Student: What is the target, and where is its site?

Tutor: It is MprA, a transcriptional repressor from Eubacteriales. The site is largely helical, with adjoining loops and strands, and mixes hydrophobic and basic side chains. Every structure and binding effect here is a computed estimate, not a measurement.

Student: The target sequence is: MNHRIKSEIQSYYEFWFGLNEIYERWAKAHGITSNTLFVIHTINEYPDRCTPSVLCKCLLLSKQTVNSILNRLERDGYIQRSEAQEDKRSRFITFTPEGKSFAKNILDALYRYEEEALSRLSDAQRSAMLETSHGYLQEMRRAFPGSISRSNRSANQ

The starting antibody Fv, numbered sequentially along each chain, is: VH: QVQLKESGPGLVAPSQSLSITCTVSGFSPTGRIIHWVRQPPGKGLEWLGIIGMFGIGNYDSALMSRLSISKDNSKSQVFLKMNSLQSTDTAMYYCASDDNDRFDPIEYWGQGTLVTVSA VL: DVLMTQTPLSLPVSLGDQASISCRSSQILSDEYDSDELEWYLQKPGQSPKLLIYKADNRASGVPDRFSGSGSGTDFTLKISGVEAEDLGVYYCFQDYESPFTFGGGTQLEIK

Folding the sequences together gives this model.
Amino acid sequence: MNHRIKSEIQSYYEFWFGLNEIYERWAKAHGITSNTLFVIHTINEYPDRCTPSVLCKCLLLSKQTVNSILNRLERDGYIQRSEAQEDKRSRFITFTPEGKSFAKNILDALYRYEEEALSRLSDAQRSAMLETSHGYLQEMRRAFPGSISRSNRSANQ
Amino acid sequence: QVQLKESGPGLVAPSQSLSITCTVSGFSPTGRIIHWVRQPPGKGLEWLGIIGMFGIGNYDSALMSRLSISKDNSKSQVFLKMNSLQSTDTAMYYCASDDNDRFDPIEYWGQGTLVTVSA
Amino acid sequence: DVLMTQTPLSLPVSLGDQASISCRSSQILSDEYDSDELEWYLQKPGQSPKLLIYKADNRASGVPDRFSGSGSGTDFTLKISGVEAEDLGVYYCFQDYESPFTFGGGTQLEIK
């Protein structure tokens, strides 16, 4: 019935899938998944503060997915865990020297591409994009009746 | 020093919507995990949801159809919105924050704000 | 959802007694990377909850030595040696291992 809105939804899907494909291709070129890319990003942004539990909470990933990612990164020599036996504190995930170099190569180049792309938009375009995107996210959250998140929650109670 | 303070409507009619603002001081909610917890009068604590450092919400499955958590890092504010209120939503509502250095347990709690759902 | 079962619901004590509160989860709260993600809180009348124990057995800053947590997997215990008047209130266990995160039903510690 409302063909204009239908067309706009299709255009938004093309944008959303197109952008996600760029990130997935970047991750694949470095032998990782998009989930792993954002795990690496999180560890890089919050050094000495990341635990597997924090990664789950921040990235909306299951414990199984996070542990699988961390097992691979550890096996490949990119991360290690700090242990303080006397302190019984949470063990933090840190980059090894090889892991820090790997993360820097992936993230620094990606950030430059993102900066270049955004810099070709005017200040007004960037502000409108951010404001309207967050507005649409808010309206989608309001419109959905429930069970919108497939987070780490069980399908049961 | 980390401090959180909830501000809510007090009294709300059934079927209406609830909005509560949690104002954080001492540091920014950027890079923090903020929890919402409620407690009906005379009853136990009930976890409602979180909002993480990337703005992704995670909610109680029974409430997620009516619940939205959002934030504005520039104002140091976190928001709880809940639709279709019923009398069983009468409770003390708390916002609470993790430890700044570790993101581990909920350590800092607001004083709470009472919301009463009554005709 | 992870169910958290606390026992007893009410625990009458005399001052100076030892108190023991049990919390059982419907699933294991640890894995290869995370230790038991189990916290204990005390809520005194008219107050917000206060953290006592995190990751099953670590005392939070400023919590007296008479409080100790133990257990692993699915069975956890909070012990209070030499209960003082300021310890009275409701004790809650909480798991933040798997969403949705859940509280136990509470244990009222009260004077006999």
């Amino acid at each position: 019935m409302n063909h204009r809105i239908k067309s706009e939804i299709q255009s938004y899907y093309e944008f959303w899938f197109g952008l996600n494909e760029i990130y997935e291709r970047w991750a694949k070129a470095h032998g990782i998944t998009s989930n792993t890319l954002f795990v690496i990003h999180t560890i890089n942004e919050y050094p000495d503060r990341c635990t597997p539990s924090v990664l789950c909470k921040c990235l909306l990933l299951s414990k199984q997915t996070v542990n699988s990612i961390l097992n691979r990164l550890e096996r490949d020599g990119y991360i290690q865990r700090s242990e303080a036996q006397e302190d019984k504190r949470s063990r933090f995930i840190t980059f090894t020297p090889e892991g820090k170099s790997f993360a820097k190569n992936i993230l620094d180049a990606l950030y430059r591409y993102e900066e270049e792309a955004l810099s070709r938009l005017s200040d007004a375009q960037r502000s409108a994009m951010l404001e309207t995107s967050h507005g649409y996210l808010q309206e989608m959250r309001r419109a959905f009746p429930g069970s919108i998140s497939r987070s780490n929650r069980s399908a049961n109670q | 020093q980390v401090q959180l303070k909830e501000s809510g409507p007090g009294l709300v009619a059934p079927s209406q919507s609830l909005s509560i603002t949690c104002t954080v001081s001492g540091f920014s909610p950027t890079g923090r995990i903020i929890h919402w917890v409620r407690q009906p009068p005379g009853k136990g604590l009930e976890w409602l949801g979180i909002i993480g450092m990337f703005g992704i919400g995670n909610y109680d499955s029974a409430l997620m159809s009516r619940l939205s958590i959002s934030k504005d890092n520039s104002k140091s504010q976190v928001f709880l919105k809940m639709n279709s209120l019923q009398s069983t939503d009468t409770a003390m509502y708390y916002c609470a924050s993790d430890d700044n250095d570790r993101f581990d347990p909920i350590e800092y709690w607001g004083q709470g704000t009472l919301v009463t759902v009554s005709a | 959802d992870v169910l958290m079962t606390q026992t007893p619901l009410s625990l009458p004590v005399s001052l100076g007694d030892q108190a023991s509160i049990s919390c059982r989860s419907s699933q294991i709260l640890s894995d290869e990377y995370d230790s038991d993600e189990l916290e204990w809180y005390l809520q005194k009348p008219g107050q917000s909850p206060k953290l006592l124990i995190y990751k099953a057995d670590n005392r939070a800053s400023g919590v007296p030595d008479r409080f100790s947590g133990s257990g692993s997997g699915t069975d956890f215990t909070l012990k209070i040696s030499g209960v003082e008047a300021e310890d009275l209130g409701v004790y809650y266990c909480f798991q933040d291992y798997e969403s949705p995160f859940t509280f136990g039903g509470g244990t009222q510690l009260e004077i006999k």

Would heavy-chain G31P + R102F be a step backward?

Tutor: Yes, predicted binding worsens greatly. Heavy-chain Gly31 grazed target Tyr46, and heavy-chain Arg102 lay against target Arg89 despite their like charges. The variant has no reliable pose, and neither mutation can be singled out.

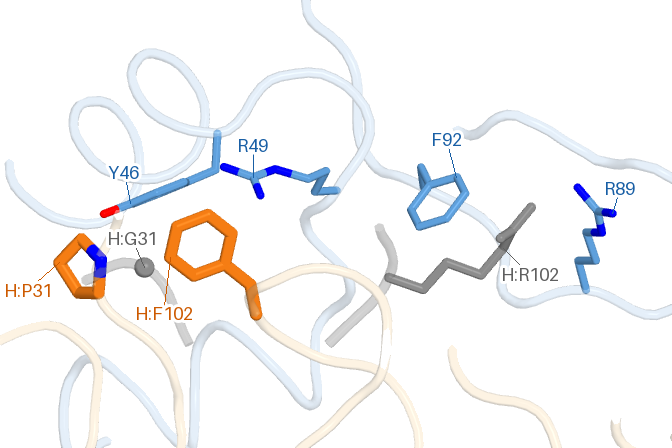
Heavy-chain G31P + R102F overlaid on the earlier pose near target Tyr46, Arg49, Arg89 and Phe92, with old side chains gray, new ones orange and target residues blue. Each close-up shows one of several predicted models, with close polar atoms joined by dashes; the text follows the consensus of the predictions, so the two can differ.

Student: What's the verdict on heavy-chain F54S + light-chain S99W?

Tutor: Unfavourable, with much weaker predicted binding and no dependable pose. Heavy-chain Phe54 nestled against target His41, Thr42, Cys58 and Leu59, while light-chain Ser99 had no lasting contact. Losing the ring plausibly hurts, but so might the added tryptophan.

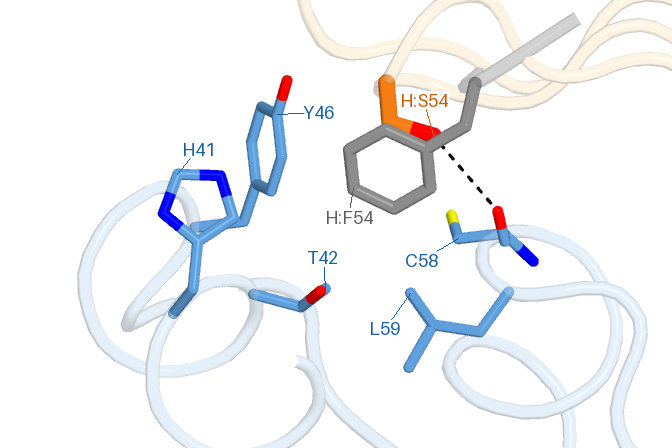
Heavy-chain F54S with target His41, Thr42, Tyr46, Cys58 and Leu59.

Student: Is heavy-chain N58Y + R102D expected to keep, gain or lose binding?

Tutor: Likely to lose a great deal. Heavy-chain Asn58 rested on target Leu60. Aspartate at heavy-chain 102 might seem to suit target Arg89, but the pair yields no trustworthy pose to examine.

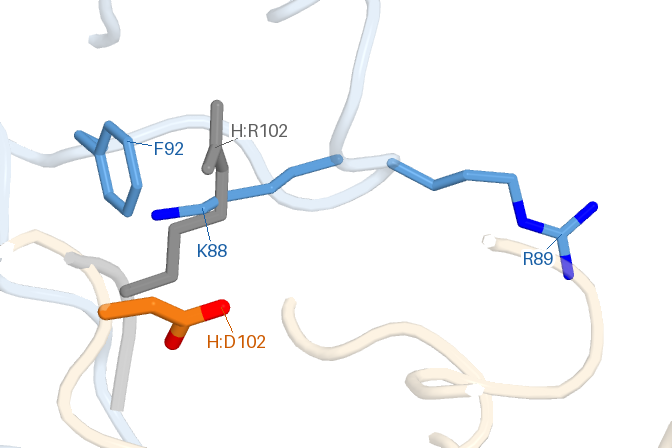
Heavy-chain R102D with target Lys88, Arg89 and Phe92.

Student: Would light-chain N58D set us back?

Tutor: No, the prediction is more like standing still. This CDR-L2 residue trades its packing and backbone hydrogen bond at target Lys88 for a salt bridge with target Arg89, while heavy-chain Asn100 loses its bond to target Arg49. These may cancel, and the incumbent stays.

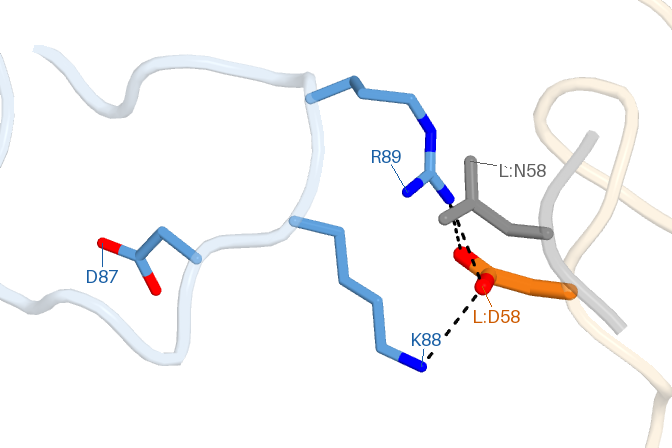
Light-chain N58D with target Asp87, Lys88 and Arg89.

Student: How is heavy-chain D101S judged?

Tutor: Favourably: predicted binding improves, making this the incumbent. In CDR-H3, the aspartate only brushed target Arg49, whereas serine makes a backbone hydrogen bond to it. Heavy-chain Asp98 gains a salt bridge to that arginine, though heavy-chain Phe103 loses some packing. The small, neutral residue probably lets the loop settle better.

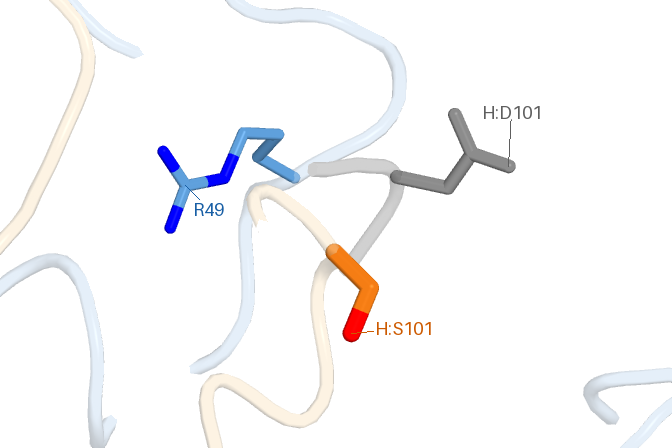
Heavy-chain D101S with target Arg49.

Student: Should heavy-chain M53N + I56L keep, gain or lose binding?

Tutor: A large loss is predicted, with no credible pose. In CDR-H2, Met53 covered target Tyr46 and Cys58, and Ile56 covered target Leu59 and Leu60. Added polarity or altered branching could spoil that hydrophobic fit.

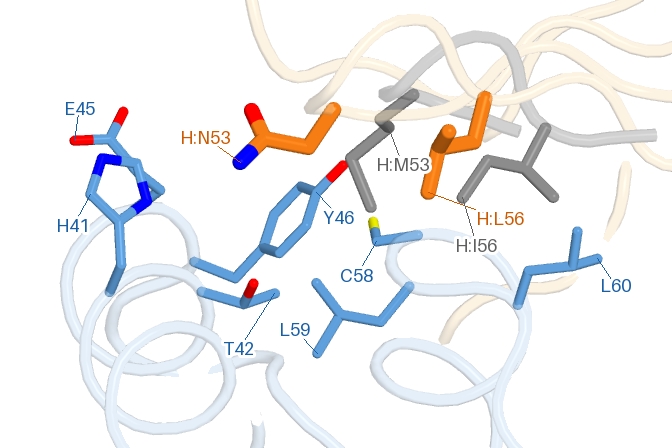
Heavy-chain M53N + I56L with target Tyr46, Cys58, Leu59, Leu60 and neighbours.

Student: Would heavy-chain G57T be a step backward?

Tutor: No, predicted binding holds level, so the incumbent remains. Glycine skimmed target Leu60, and threonine merely skims target Arg141. Heavy-chain Asn58 comes off target Leu60, apparently at little cost.

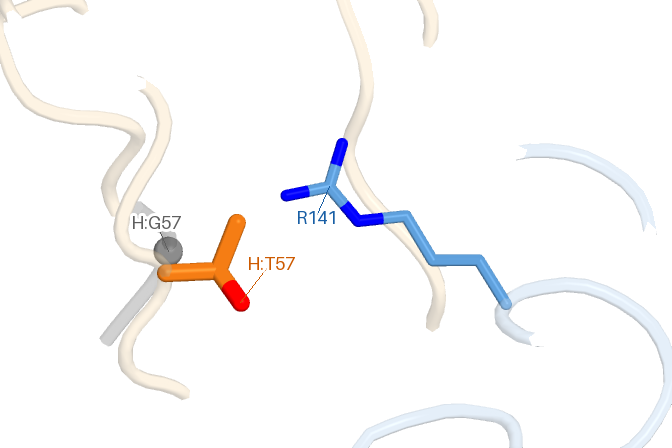
Heavy-chain G57T with target Arg141.

Student: What's the verdict on heavy-chain N100P?

Tutor: Unfavourable, with weaker predicted binding. Proline gives up asparagine's side-chain hydrogen bond to target Arg49 for a backbone one. Heavy-chain Phe54 also shifts from target Thr42 and Tyr46 toward Phe38, which may contribute.

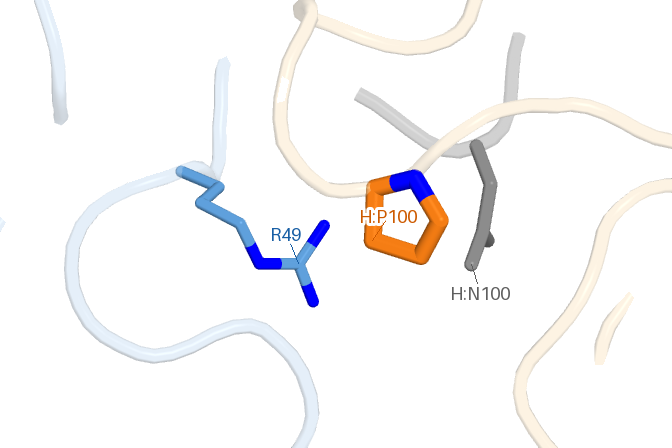
Heavy-chain N100P with target Arg49.

Student: Does light-chain S99L keep, gain or lose binding?

Tutor: It is likely to lose binding. Neither side chain at this CDR-L3 position steadily touches the target, so direct contacts don't explain it. Elsewhere, heavy-chain Arg102 leaves target Thr51 and light-chain Tyr33 loses packing against target Asn67, despite a new salt bridge from light-chain Glu32 to target Arg81.

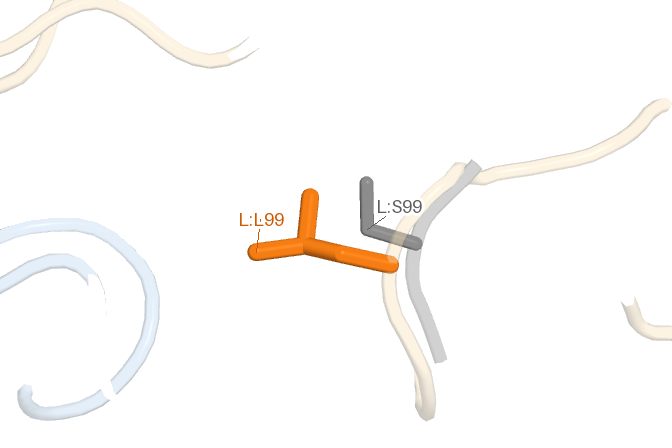
Light-chain S99L, with no target residue near enough to draw.

Student: Would heavy-chain R32W + light-chain S99D be a setback?

Tutor: Yes, predicted binding drops sharply, and no convincing pose emerges. Heavy-chain Arg32 only grazed target Arg49, and light-chain Ser99 had no stable partner, so lost contacts explain little.

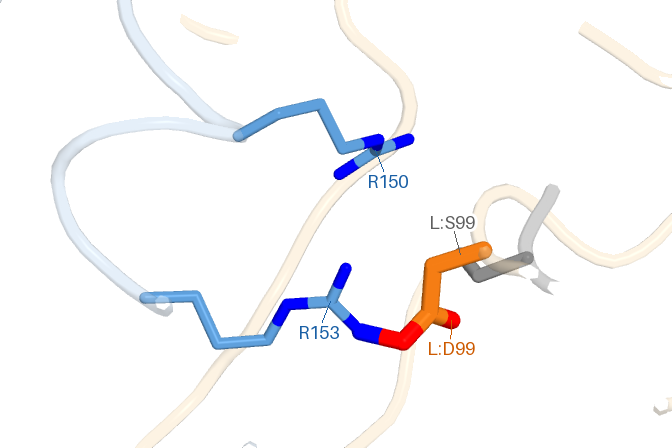
Light-chain S99D with target Arg150 and Arg153.

Student: And the verdict on heavy-chain F54Y + N100P?

Tutor: Favourable: predicted binding improves, and this becomes the incumbent. Heavy-chain Tyr54 keeps the ring against target His41, Cys58 and Leu59, and adds hydrogen bonds to His41 and Thr42. Heavy-chain Pro100 lies against target Arg49 and bonds to it through the backbone. Since proline alone did worse, tyrosine makes the difference here, probably because its hydroxyl suits the patch's polar edge.

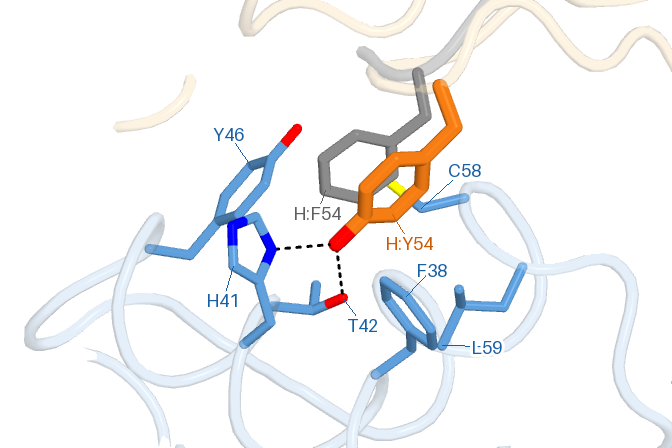
Heavy-chain F54Y with target Phe38, His41, Thr42, Tyr46, Cys58 and Leu59.

Student: Will heavy-chain P100I + F103L keep, gain or lose binding?

Tutor: Likely to keep it, leaving the incumbent in place. Heavy-chain Ile100 retains the backbone bond to target Arg49. Heavy-chain Phe103 touched target Arg49, Ala84, Ser90 and Phe92, whereas leucine touches Tyr46 and Arg49. Although CDR-L1 loses hydrogen bonds, these hydrophobic replacements seem tolerated together.

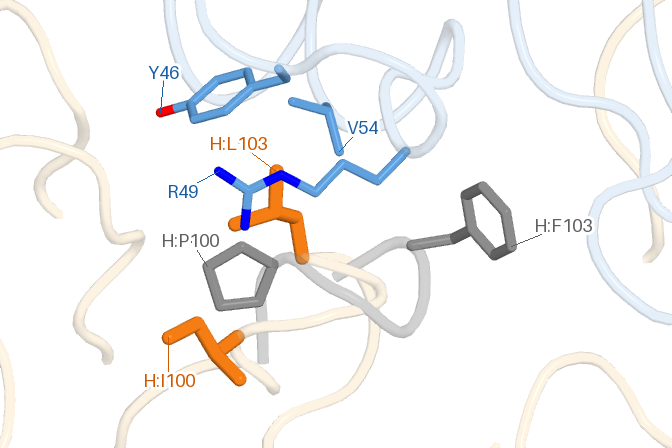
Heavy-chain P100I + F103L, with the old binder overlaid on the new pose, near target Tyr46, Arg49 and Val54.

Student: Would heavy-chain I50N + light-chain D96R be a step backward?

Tutor: Yes, a large one by prediction. Both original residues held target Lys57, heavy-chain Ile50 by packing and light-chain Asp96 with a salt bridge too. Asparagine loses contact, and arginine puts positive charge beside the lysine. Either could be costly.

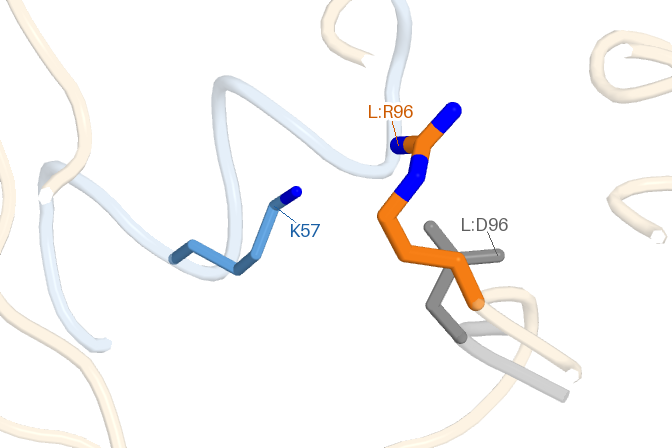
Light-chain D96R with target Lys57.

Student: What's the verdict on heavy-chain I50W + P100Y?

Tutor: Unfavourable, with far weaker predicted binding. Tryptophan still contacts target Lys57 and adds a bond to its backbone, but tyrosine loses proline's hold on target Arg49. Light-chain Asp96 also stops packing against target Lys57. The extra bulk may unseat neighbouring loops.

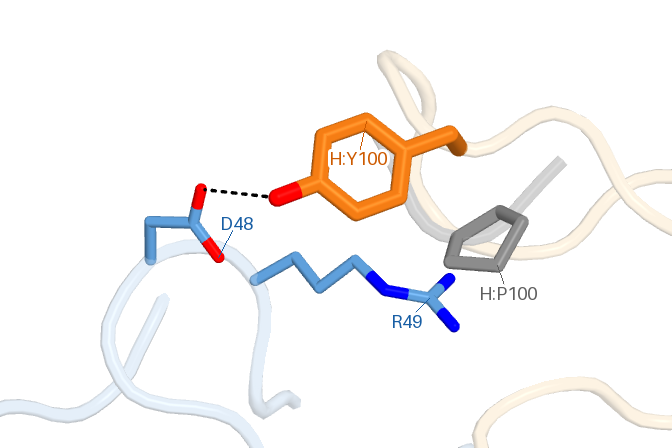
Heavy-chain P100Y with target Asp48 and Arg49.

Student: Is heavy-chain G57N + S101D expected to keep, gain or lose binding?

Tutor: Likely to lose it. Heavy-chain Asn57 just brushes target Leu60 and Arg141, and position 101 only grazes target Arg49 before and after. Contacts explain little, though the result fits the earlier preference for serine over aspartate.

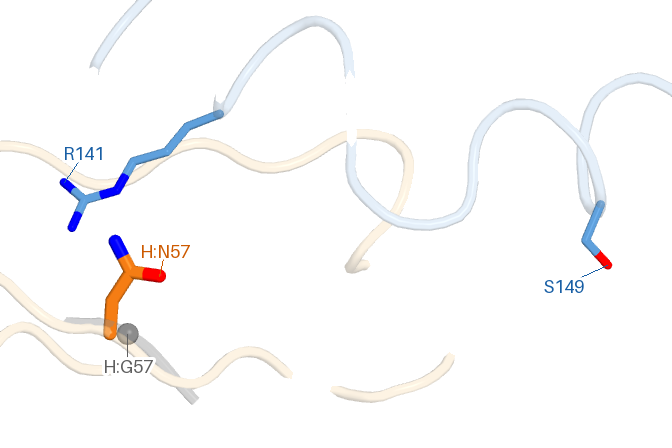
Heavy-chain G57N with target Arg141 and Ser149.

Student: Would heavy-chain R102G + light-chain D57G set us back?

Tutor: No, it is a predicted step forward and the new incumbent. Heavy-chain Arg102 had no steady partner by now, and glycine skims target Arg49. Light-chain Asp57 gives up its salt bridge to target Arg89, and heavy-chain Asp104 loses its own to target Lys57. Contacts don't explain the gain; less positive charge in CDR-H3 or freer loops might, but neither mutation is isolated.

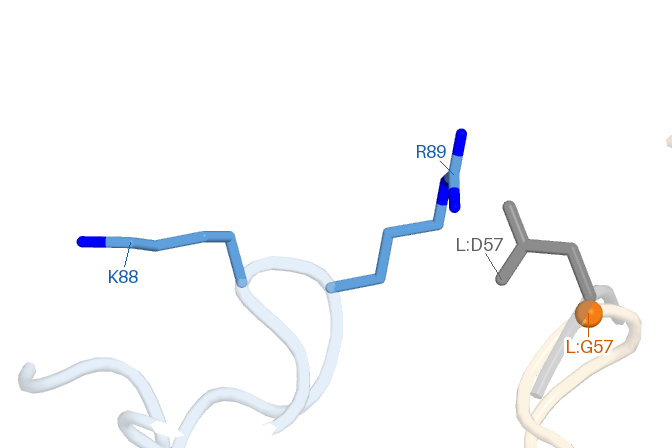
Light-chain D57G with target Lys88 and Arg89.

Student: Which design is best overall?

Tutor: That one, carrying heavy-chain F54Y + N100P + D101S + R102G and light-chain D57G. It is predicted to bind far better than the start, with moderate confidence in the interface: VH: QVQLKESGPGLVAPSQSLSITCTVSGFSPTGRIIHWVRQPPGKGLEWLGIIGMYGIGNYDSALMSRLSISKDNSKSQVFLKMNSLQSTDTAMYYCASDDPSGFDPIEYWGQGTLVTVSA VL: DVLMTQTPLSLPVSLGDQASISCRSSQILSDEYDSDELEWYLQKPGQSPKLLIYKAGNRASGVPDRFSGSGSGTDFTLKISGVEAEDLGVYYCFQDYESPFTFGGGTQLEIK

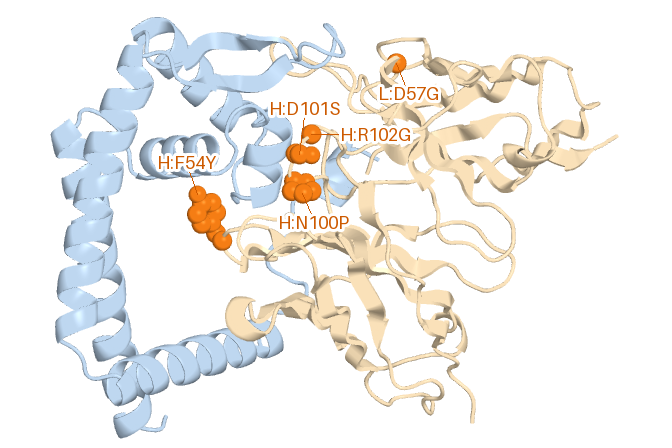
The final complex, target pale blue and binder pale orange, with side chains that differ from the start as orange spheres.

Student: What does this target want from a binder?

Tutor: The predictions favor tyrosine at heavy-chain 54, packing against target Cys58 and Leu59 while hydrogen-bonding to His41 and Thr42, with hydrophobic heavy-chain Met53 and Ile56 alongside. Around target Lys57, they favor keeping heavy-chain Ile50 and acidic light-chain Asp96. Near target Arg49, they favor a backbone bond from heavy-chain 100, serine at 101 and a hydrophobic residue at 103, with glycine at 102 supported only as part of a pair. Light-chain Tyr33 and Asp34 contact target Asn71 and Lys63, but go untested.

They disfavor replacing light-chain Ser99 and, on evidence from paired mutations, positive charge facing target Lys57, large aromatics at heavy-chain 50 and 100, and small polar residues at heavy-chain 53 and 54. A new salt bridge to this basic surface does not by itself promise better predicted binding.